Client: A tryptophan on a helix marks the site on my target, the BetR N-terminal domain-containing transcription regulator from Boudabousia marimammalium.

The target sequence is: MGKINTLVTSRVNDWLESTGVRQVALGQSLGISQPQISRRLKGQISWTLGDVEKLAELGALSTPLIDEGDDE

The starting nanobody is: QVQLQESGGGLVQPGGSLRLSCIASGRTSGVSFMGWFRQVPGKERTFVSGIALRVGVTYYVNSVKGRFTISRDRAKNTVYLQMNSLKPEDTAVYYCAAYDVVTGRRYWGQGTQVTVSS

This is the structural model for those sequences.
């Protein structure tokens, strides 16, 4: 029960590192506290569907379709 | 694949203003976030401000909130950083950065020097 949750976490971590946005600022955009962001990133609680929707709107999720192909 | 070109840096007195520009070119359709980092010699680049391009949500480091304003011109693939009430501690090379959500890659400009000094 973690495959989608793990993928979202991975994408968000990559996005935070690439953009420099801090966890507290992401939390403000999602309407949740920094500890709640931290717990999601650690896998201690799951992202909600509302979280995922907002993350997608921010461009924080790579939205690779099946044919994205990461052959790096 | 994404090229970024900054402009607008220079020398300014404390309390003064500058506006930085960053033009994105090349394959920009996947660029979902653009922003500014700054670097002082001997230290790593640090985040200053950014904008999520799809929804227009802006982000700032606390030390510049209320003084800097990031904005965009979608038609020109350009992001601006209006820097007001400049302080000597804002002196740095300012780099434009872009995040491409399709490739997951980050791109940098060459940087523009901002110097705040009497």
């Amino acid at each position: 029960m973690g495959k989608i949750n793990t993928l979202v976490t991975s994408r968000v971590n990559d996005w935070l590192e690439s953009t420099g946005v801090r966890q507290v600022a992401l939390g403000q955009s999602l309407g949740i506290s920094q500890p709640q962001i931290s717990r999601r990133l650690k896998g201690q609680i799951s992202w909600t569907l509302g979280d995922v929707e907002k993350l997608a709107e921010l461009g924080a999720l790579s939205t690779p379709l099946i044919d994205e192909g990461d052959d790096e | 694949q994404v090229q970024l070109q900054e402009s607008g840096g220079g020398l300014v007195q404390p309390g003064g203003s500058l506006r930085l520009s960053c033009i994105a070119s090349g394959r920009t359709s996947g660029v979902s976030f653009m922003g500014w980092f700054r670097q002082v010699p001997g230290k790593e680049r640090t985040f200053v401000s950014g904008i999520a391009l799809r929804v227009g949500v802006t982000y700032y480091v606390n030390s510049v909130k209320g003084r800097f304003t990031i904005s965009r011109d979608r038609a020109k693939n350009t992001v601006y950083l209006q820097m007001n009430s400049l302080k000597p501690e804002d002196t740095a090379v300012y780099y434009c950065a872009a995040y491409d959500v399709v490739t997951g890659r980050r791109y940098w400009g060459q940087g523009t020097q901002v110097t705040v000094s009497s």

How do they meet?

Consultant: Every structure and binding outcome here comes from computation, not experiment. Numbering is sequential along each chain, with no antibody scheme. The tryptophan is target Trp15, and the binder's Phe33, Tyr59 and Tyr99 gather around it. Framework residues Phe37 and Phe47 cover target Thr19 and Gly20, while Ala52 and Val57 of CDR2 rest on target Leu58.

Client: What does F33Q in CDR1 do in the first round?

Consultant: It is predicted to weaken binding sharply. Phe33 lies against target Trp15, Thr19 and Val21, whereas the glutamine variant has no reliable placement. A flexible, polar amide probably covers that largely nonpolar patch poorly.

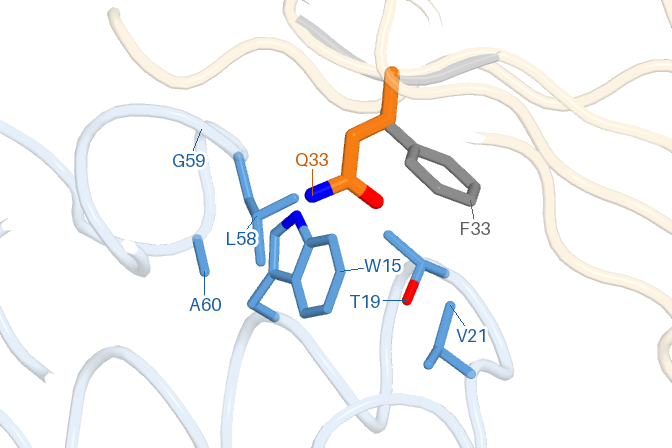
F33Q is overlaid on the earlier pose, with the old side chain gray, the new one orange, and target residues including Trp15, Thr19 and Val21 blue. The close-ups each come from a single predicted structure, whose polar contacts are dashed; the discussion ignores those that don't recur across predictions.

Client: And Y99F, in CDR3?

Consultant: That variant is predicted to bind far worse. Tyr99 meets target Trp15, Ser18 and Thr19, and without its hydroxyl the docking becomes uncertain. No hydrogen bond is assigned to that group, so the contacts leave the loss unexplained.

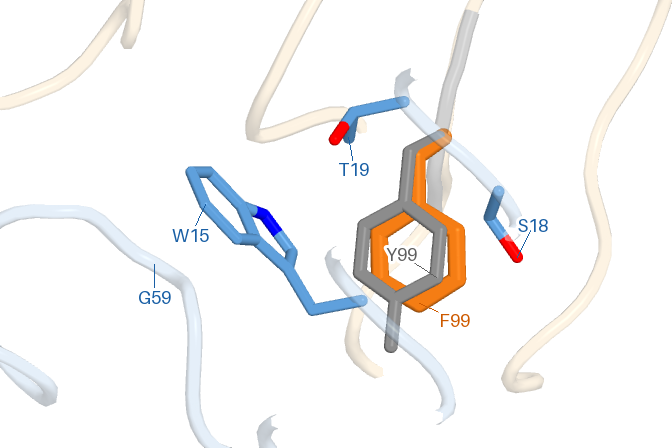
Y99F is overlaid on the earlier pose beside target Trp15, Ser18 and Thr19.

Client: What about R54P in CDR2?

Consultant: It is expected to reduce affinity greatly. Arg54 only grazes target Ala56 and Glu57, yet no dependable complex emerges with proline. Its restricted backbone may distort the loop, or the arginine may matter in ways these contacts miss.

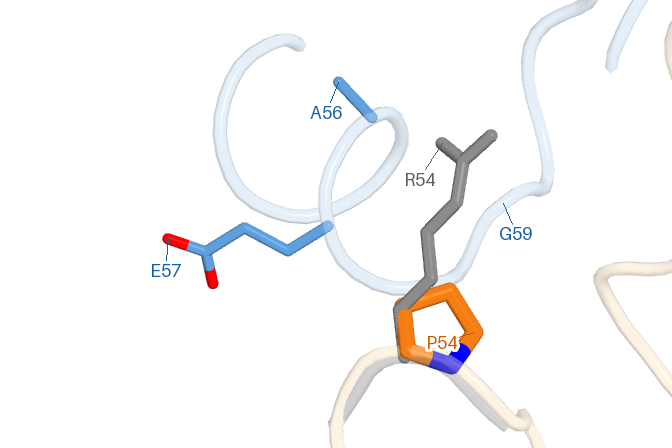
R54P is overlaid on the earlier pose near target Ala56 and Glu57.

Client: How does V101A in CDR3 fare?

Consultant: It is predicted to strengthen binding, and it joins the working design. Valine presses against target Gly59 and Ser62, while alanine just brushes those two and Thr63. The smaller side chain may let CDR3 settle more comfortably beside this target loop.

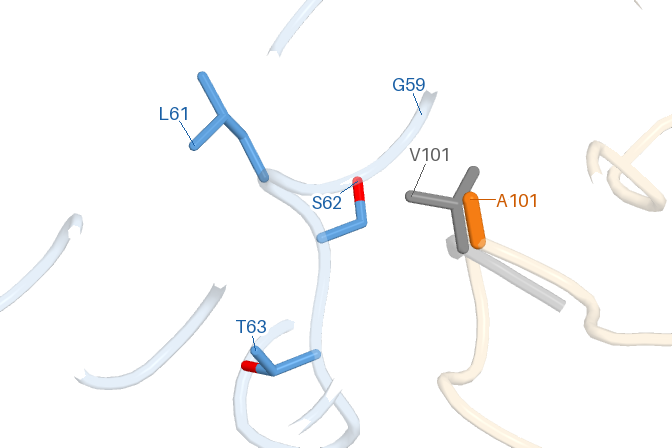
V101A is shown with target Gly59, Ser62 and Thr63.

Client: With Ala101 in place, what does Y59L in CDR2 do?

Consultant: It is predicted to weaken binding severely. Tyr59 contacts target Trp15, Val21, Ala25 and Ser29, and hydrogen-bonds to that serine. The leucine variant cannot be placed with confidence, suggesting that hydrophobicity alone is insufficient here.

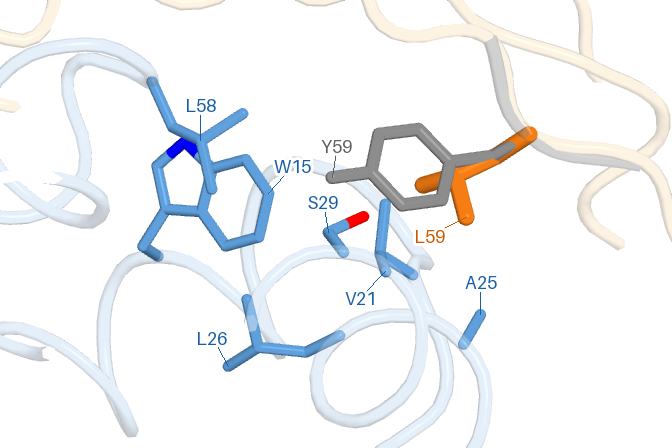
Y59L is overlaid on the earlier pose among target Trp15, Val21, Ala25 and Ser29.

Client: And Y99F again, on this background?

Consultant: Again it is predicted to bind far worse. The binder adopts another pose, with the ring leaving target Ser18 and Thr19 to lie against Trp15, Val21, Ser29 and Leu58. The hydroxyl may favor the original, partly polar surroundings.

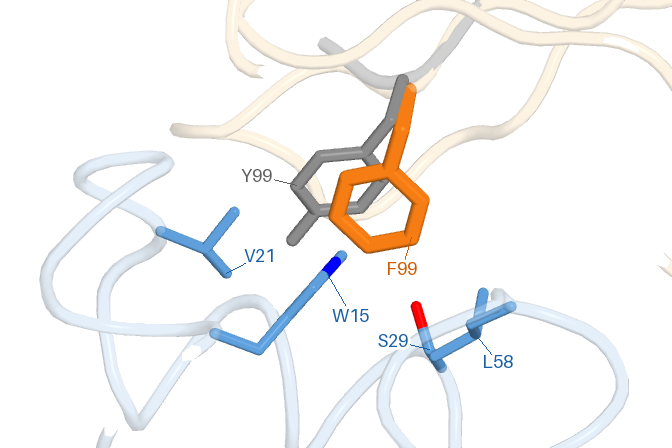
Y99F is shown with target Trp15, Val21, Ser29 and Leu58, the old binder superposed on the variant's pose.

Client: What happens with V55Y in CDR2?

Consultant: This mutation is expected to reduce affinity substantially. Val55 sits against target Glu57, and the tyrosine variant finds no convincing orientation. The ring may be too bulky for that spot.

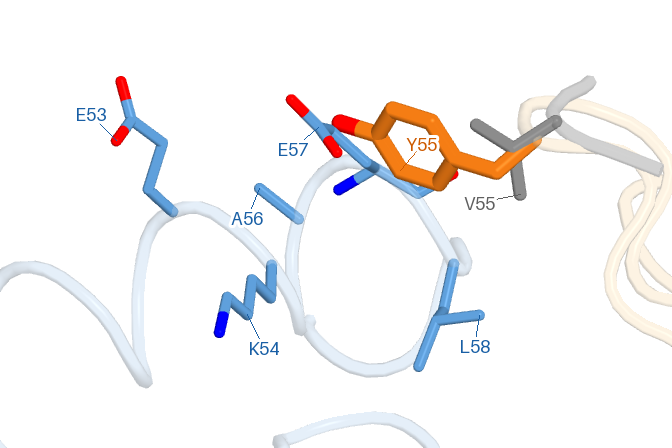
V55Y is overlaid on the earlier pose near target Glu57 and Leu58.

Client: How about S32F in CDR1?

Consultant: It is predicted to weaken binding greatly. Ser32 lightly touches target Leu58 and Gly59, but with phenylalanine the arrangement is unresolved. There is probably little spare room, despite the light contact.

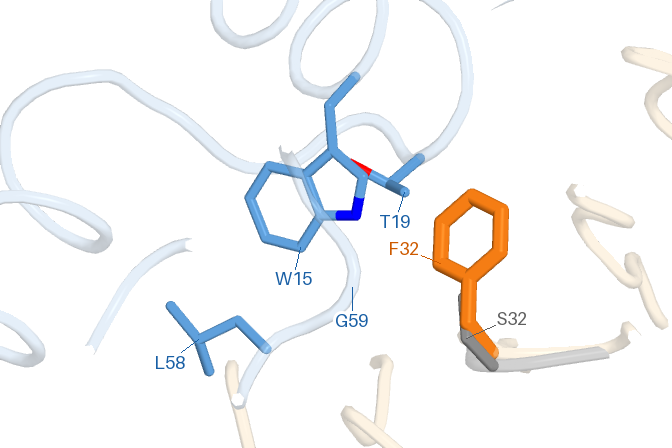
S32F is overlaid on the earlier pose beside target Leu58 and Gly59.

Client: And R106H in CDR3?

Consultant: The variant is predicted to bind much worse. Arg106 hydrogen-bonds to the backbone of target Glu17 and Ser18 and leans on Ser18. Histidine yields no trustworthy pose, plausibly because it lacks the reach and steady positive charge that suit carbonyls near a helix end.

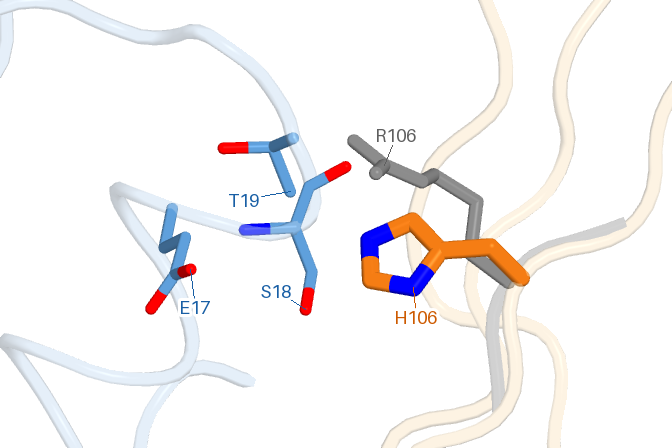
R106H is overlaid on the earlier pose with target Glu17 and Ser18.

Client: What does Y59Q give?

Consultant: It is expected to reduce affinity sharply. Glutamine could in principle replace the tyrosine's hydrogen bond to target Ser29, but no clear binding mode appears. The ring's coverage of target Trp15, Val21 and Ala25 likely matters too.

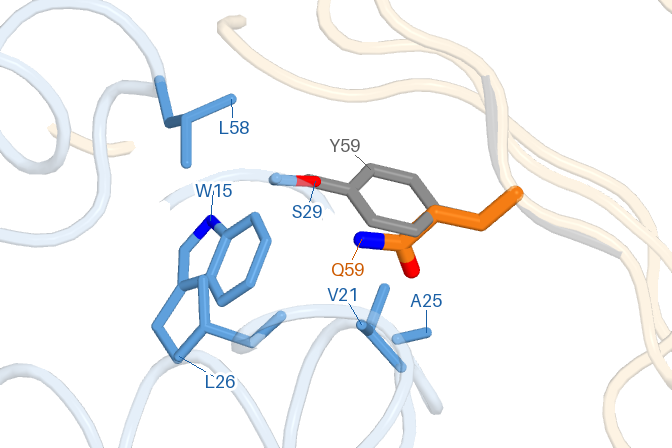
Y59Q is overlaid on the earlier pose near target Trp15, Val21 and Ser29.

Client: And Y59I?

Consultant: It too is predicted to bind far worse, and its placement is uncertain. Short, branched isoleucine offers neither a flat face for target Trp15 nor a hydroxyl for Ser29, which may explain why it fares like leucine.

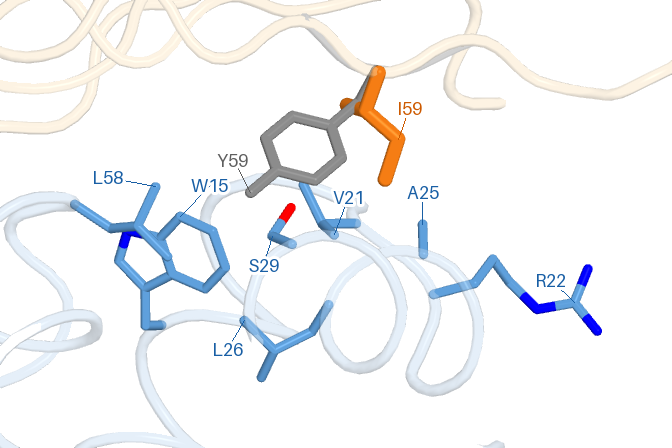
Y59I is overlaid on the earlier pose beside target Trp15, Ala25 and Ser29.

Client: What comes of R54L?

Consultant: It is predicted to weaken binding markedly. Arg54 only skims target Glu57 in the working design, yet leucine leaves the complex ill defined. Proline's rigidity cannot explain both rounds at this position. Losing a positive charge near that glutamate might.

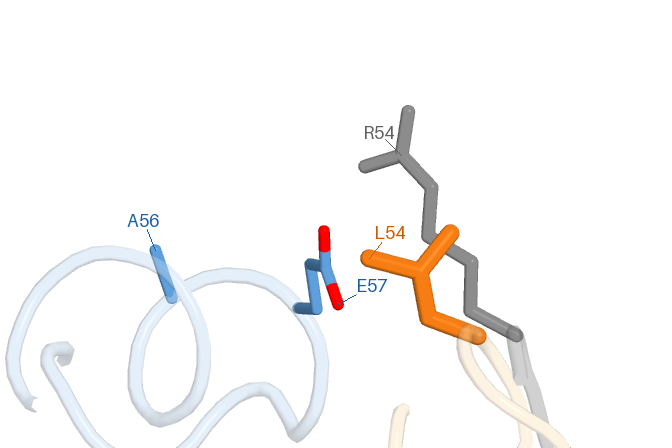
R54L is overlaid on the earlier pose with target Ala56 and Glu57.

Client: How does V102E in CDR3 do?

Consultant: It is expected to reduce affinity heavily. Val102 makes only glancing contact with target Thr63, and the glutamate variant has no reliable pose. That contact does not account for so large an effect.

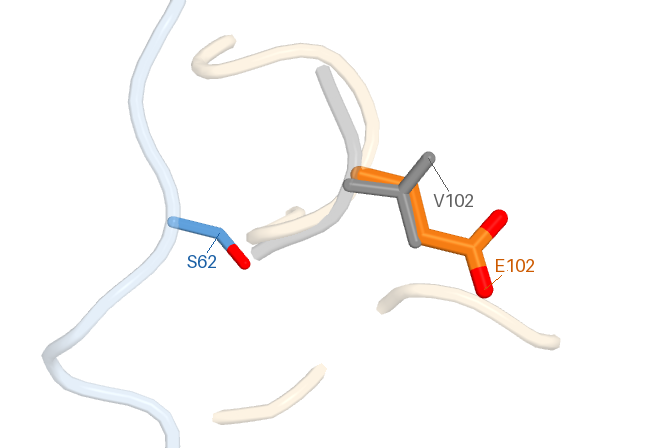
V102E is overlaid on the earlier pose near target Ser62.

Client: And G104R, in the same loop?

Consultant: It is predicted to strengthen binding greatly, and the working design now carries it alongside V101A. Gly104 has no consistent target contact, whereas arginine forms a salt bridge with target Asp14 and lies along Arg11. The bridge and added packing seem to outweigh the repulsion between the two arginines. Elsewhere, binder Ser32 now nestles against target Gly59 and hydrogen-bonds to its backbone.

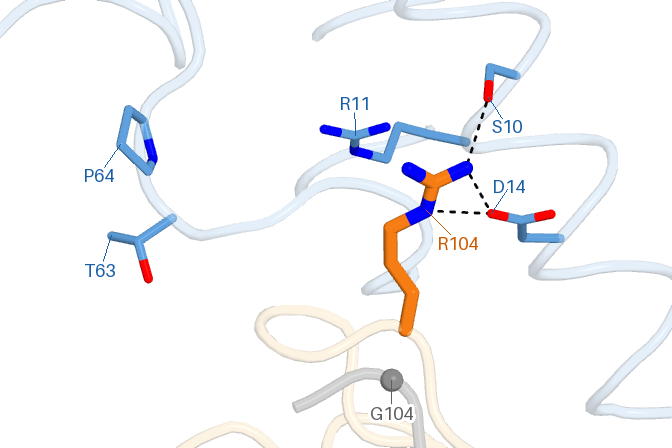
G104R is shown with target Arg11 and Asp14.

Client: What does Y99R do on top of those two?

Consultant: That variant is predicted to bind much worse. The pose changes, and instead of tyrosine's contacts with target Trp15 and Thr19, arginine makes a salt bridge and a backbone hydrogen bond with Glu17 while touching Ser18 and Gly20. These apparently cannot repay the lost aromatic packing.

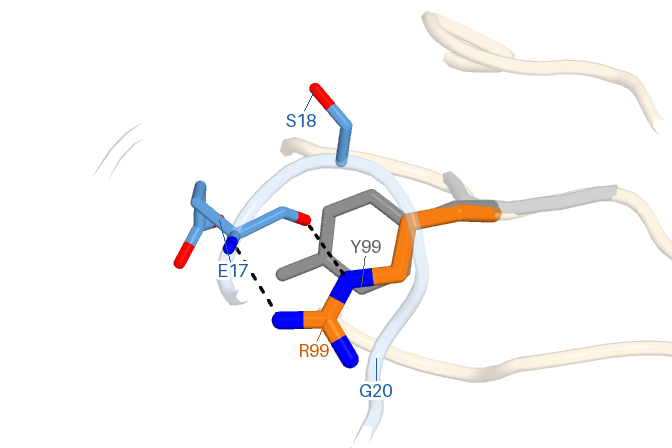
Y99R is shown with target Glu17, Ser18 and Gly20, the old binder superposed on the variant's pose.

Client: What about Y59E?

Consultant: It is expected to reduce affinity steeply. Tyrosine covers target Trp15, Val21 and Ala25 and bonds to Ser29, while glutamate gives no credible docking. Losing the ring is probably costly, as is placing a charge on a nonpolar patch.

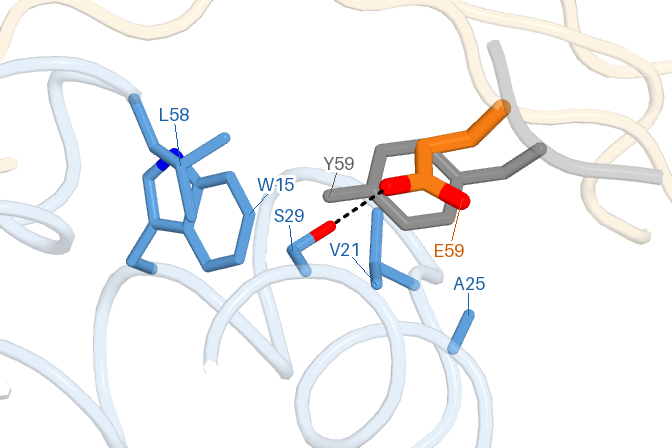
Y59E is shown among target Trp15, Val21, Ala25 and Ser29.

Client: And Y99S?

Consultant: It is predicted to weaken binding greatly. Serine still touches target Ser18 and hydrogen-bonds to its backbone, but no longer reaches Trp15 or Thr19. Binder Ser32 loses its hold on target Gly59, and binder Phe37 its contact with target Thr19, although binder Tyr59 gains packing against target Ser29. The ring of Tyr99 thus appears to support the wider interface.

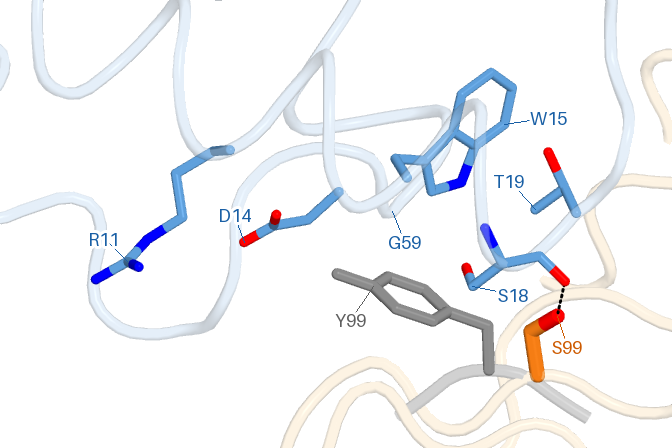
Y99S is shown with target Trp15, Ser18 and Thr19.

Client: Which design comes out best overall?

Consultant: V101A/G104R, which is predicted to bind far better than the starting nanobody, with a confidently modelled interface.

Its sequence is: QVQLQESGGGLVQPGGSLRLSCIASGRTSGVSFMGWFRQVPGKERTFVSGIALRVGVTYYVNSVKGRFTISRDRAKNTVYLQMNSLKPEDTAVYYCAAYDAVTRRRYWGQGTQVTVSS

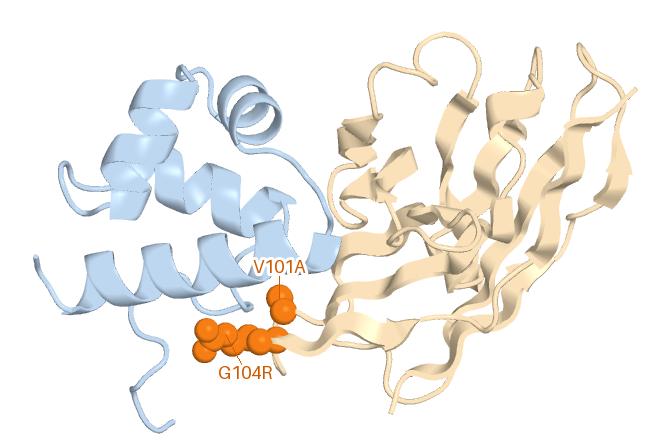
The whole complex is shown with the target pale blue, the binder pale orange and the V101A/G104R side chains as orange spheres.

Client: So what does this target want from a binder?

Consultant: The predictions favor an aromatic cluster around target Trp15, made of binder Phe33, Tyr59 and Tyr99, with Tyr59 also bonding to target Ser29 and Tyr99 keeping its hydroxyl. Binder Phe37 and Phe47 extend the cover over target Thr19 and Gly20, though no round tests them.

Around that core, they favor arginine at binder position 104 for target Asp14, at 106 for the backbone of target Glu17 and Ser18, and at 54, which bonds to the backbone of target Ala56 in the final model. Small side chains suit binder positions 32 and 101, beside target Gly59.

They disfavor bulky rings at binder positions 32 and 55, glutamate at 102, replacing Arg54 or Arg106, and trading a core aromatic for an aliphatic or polar side chain, even one that makes new hydrogen bonds.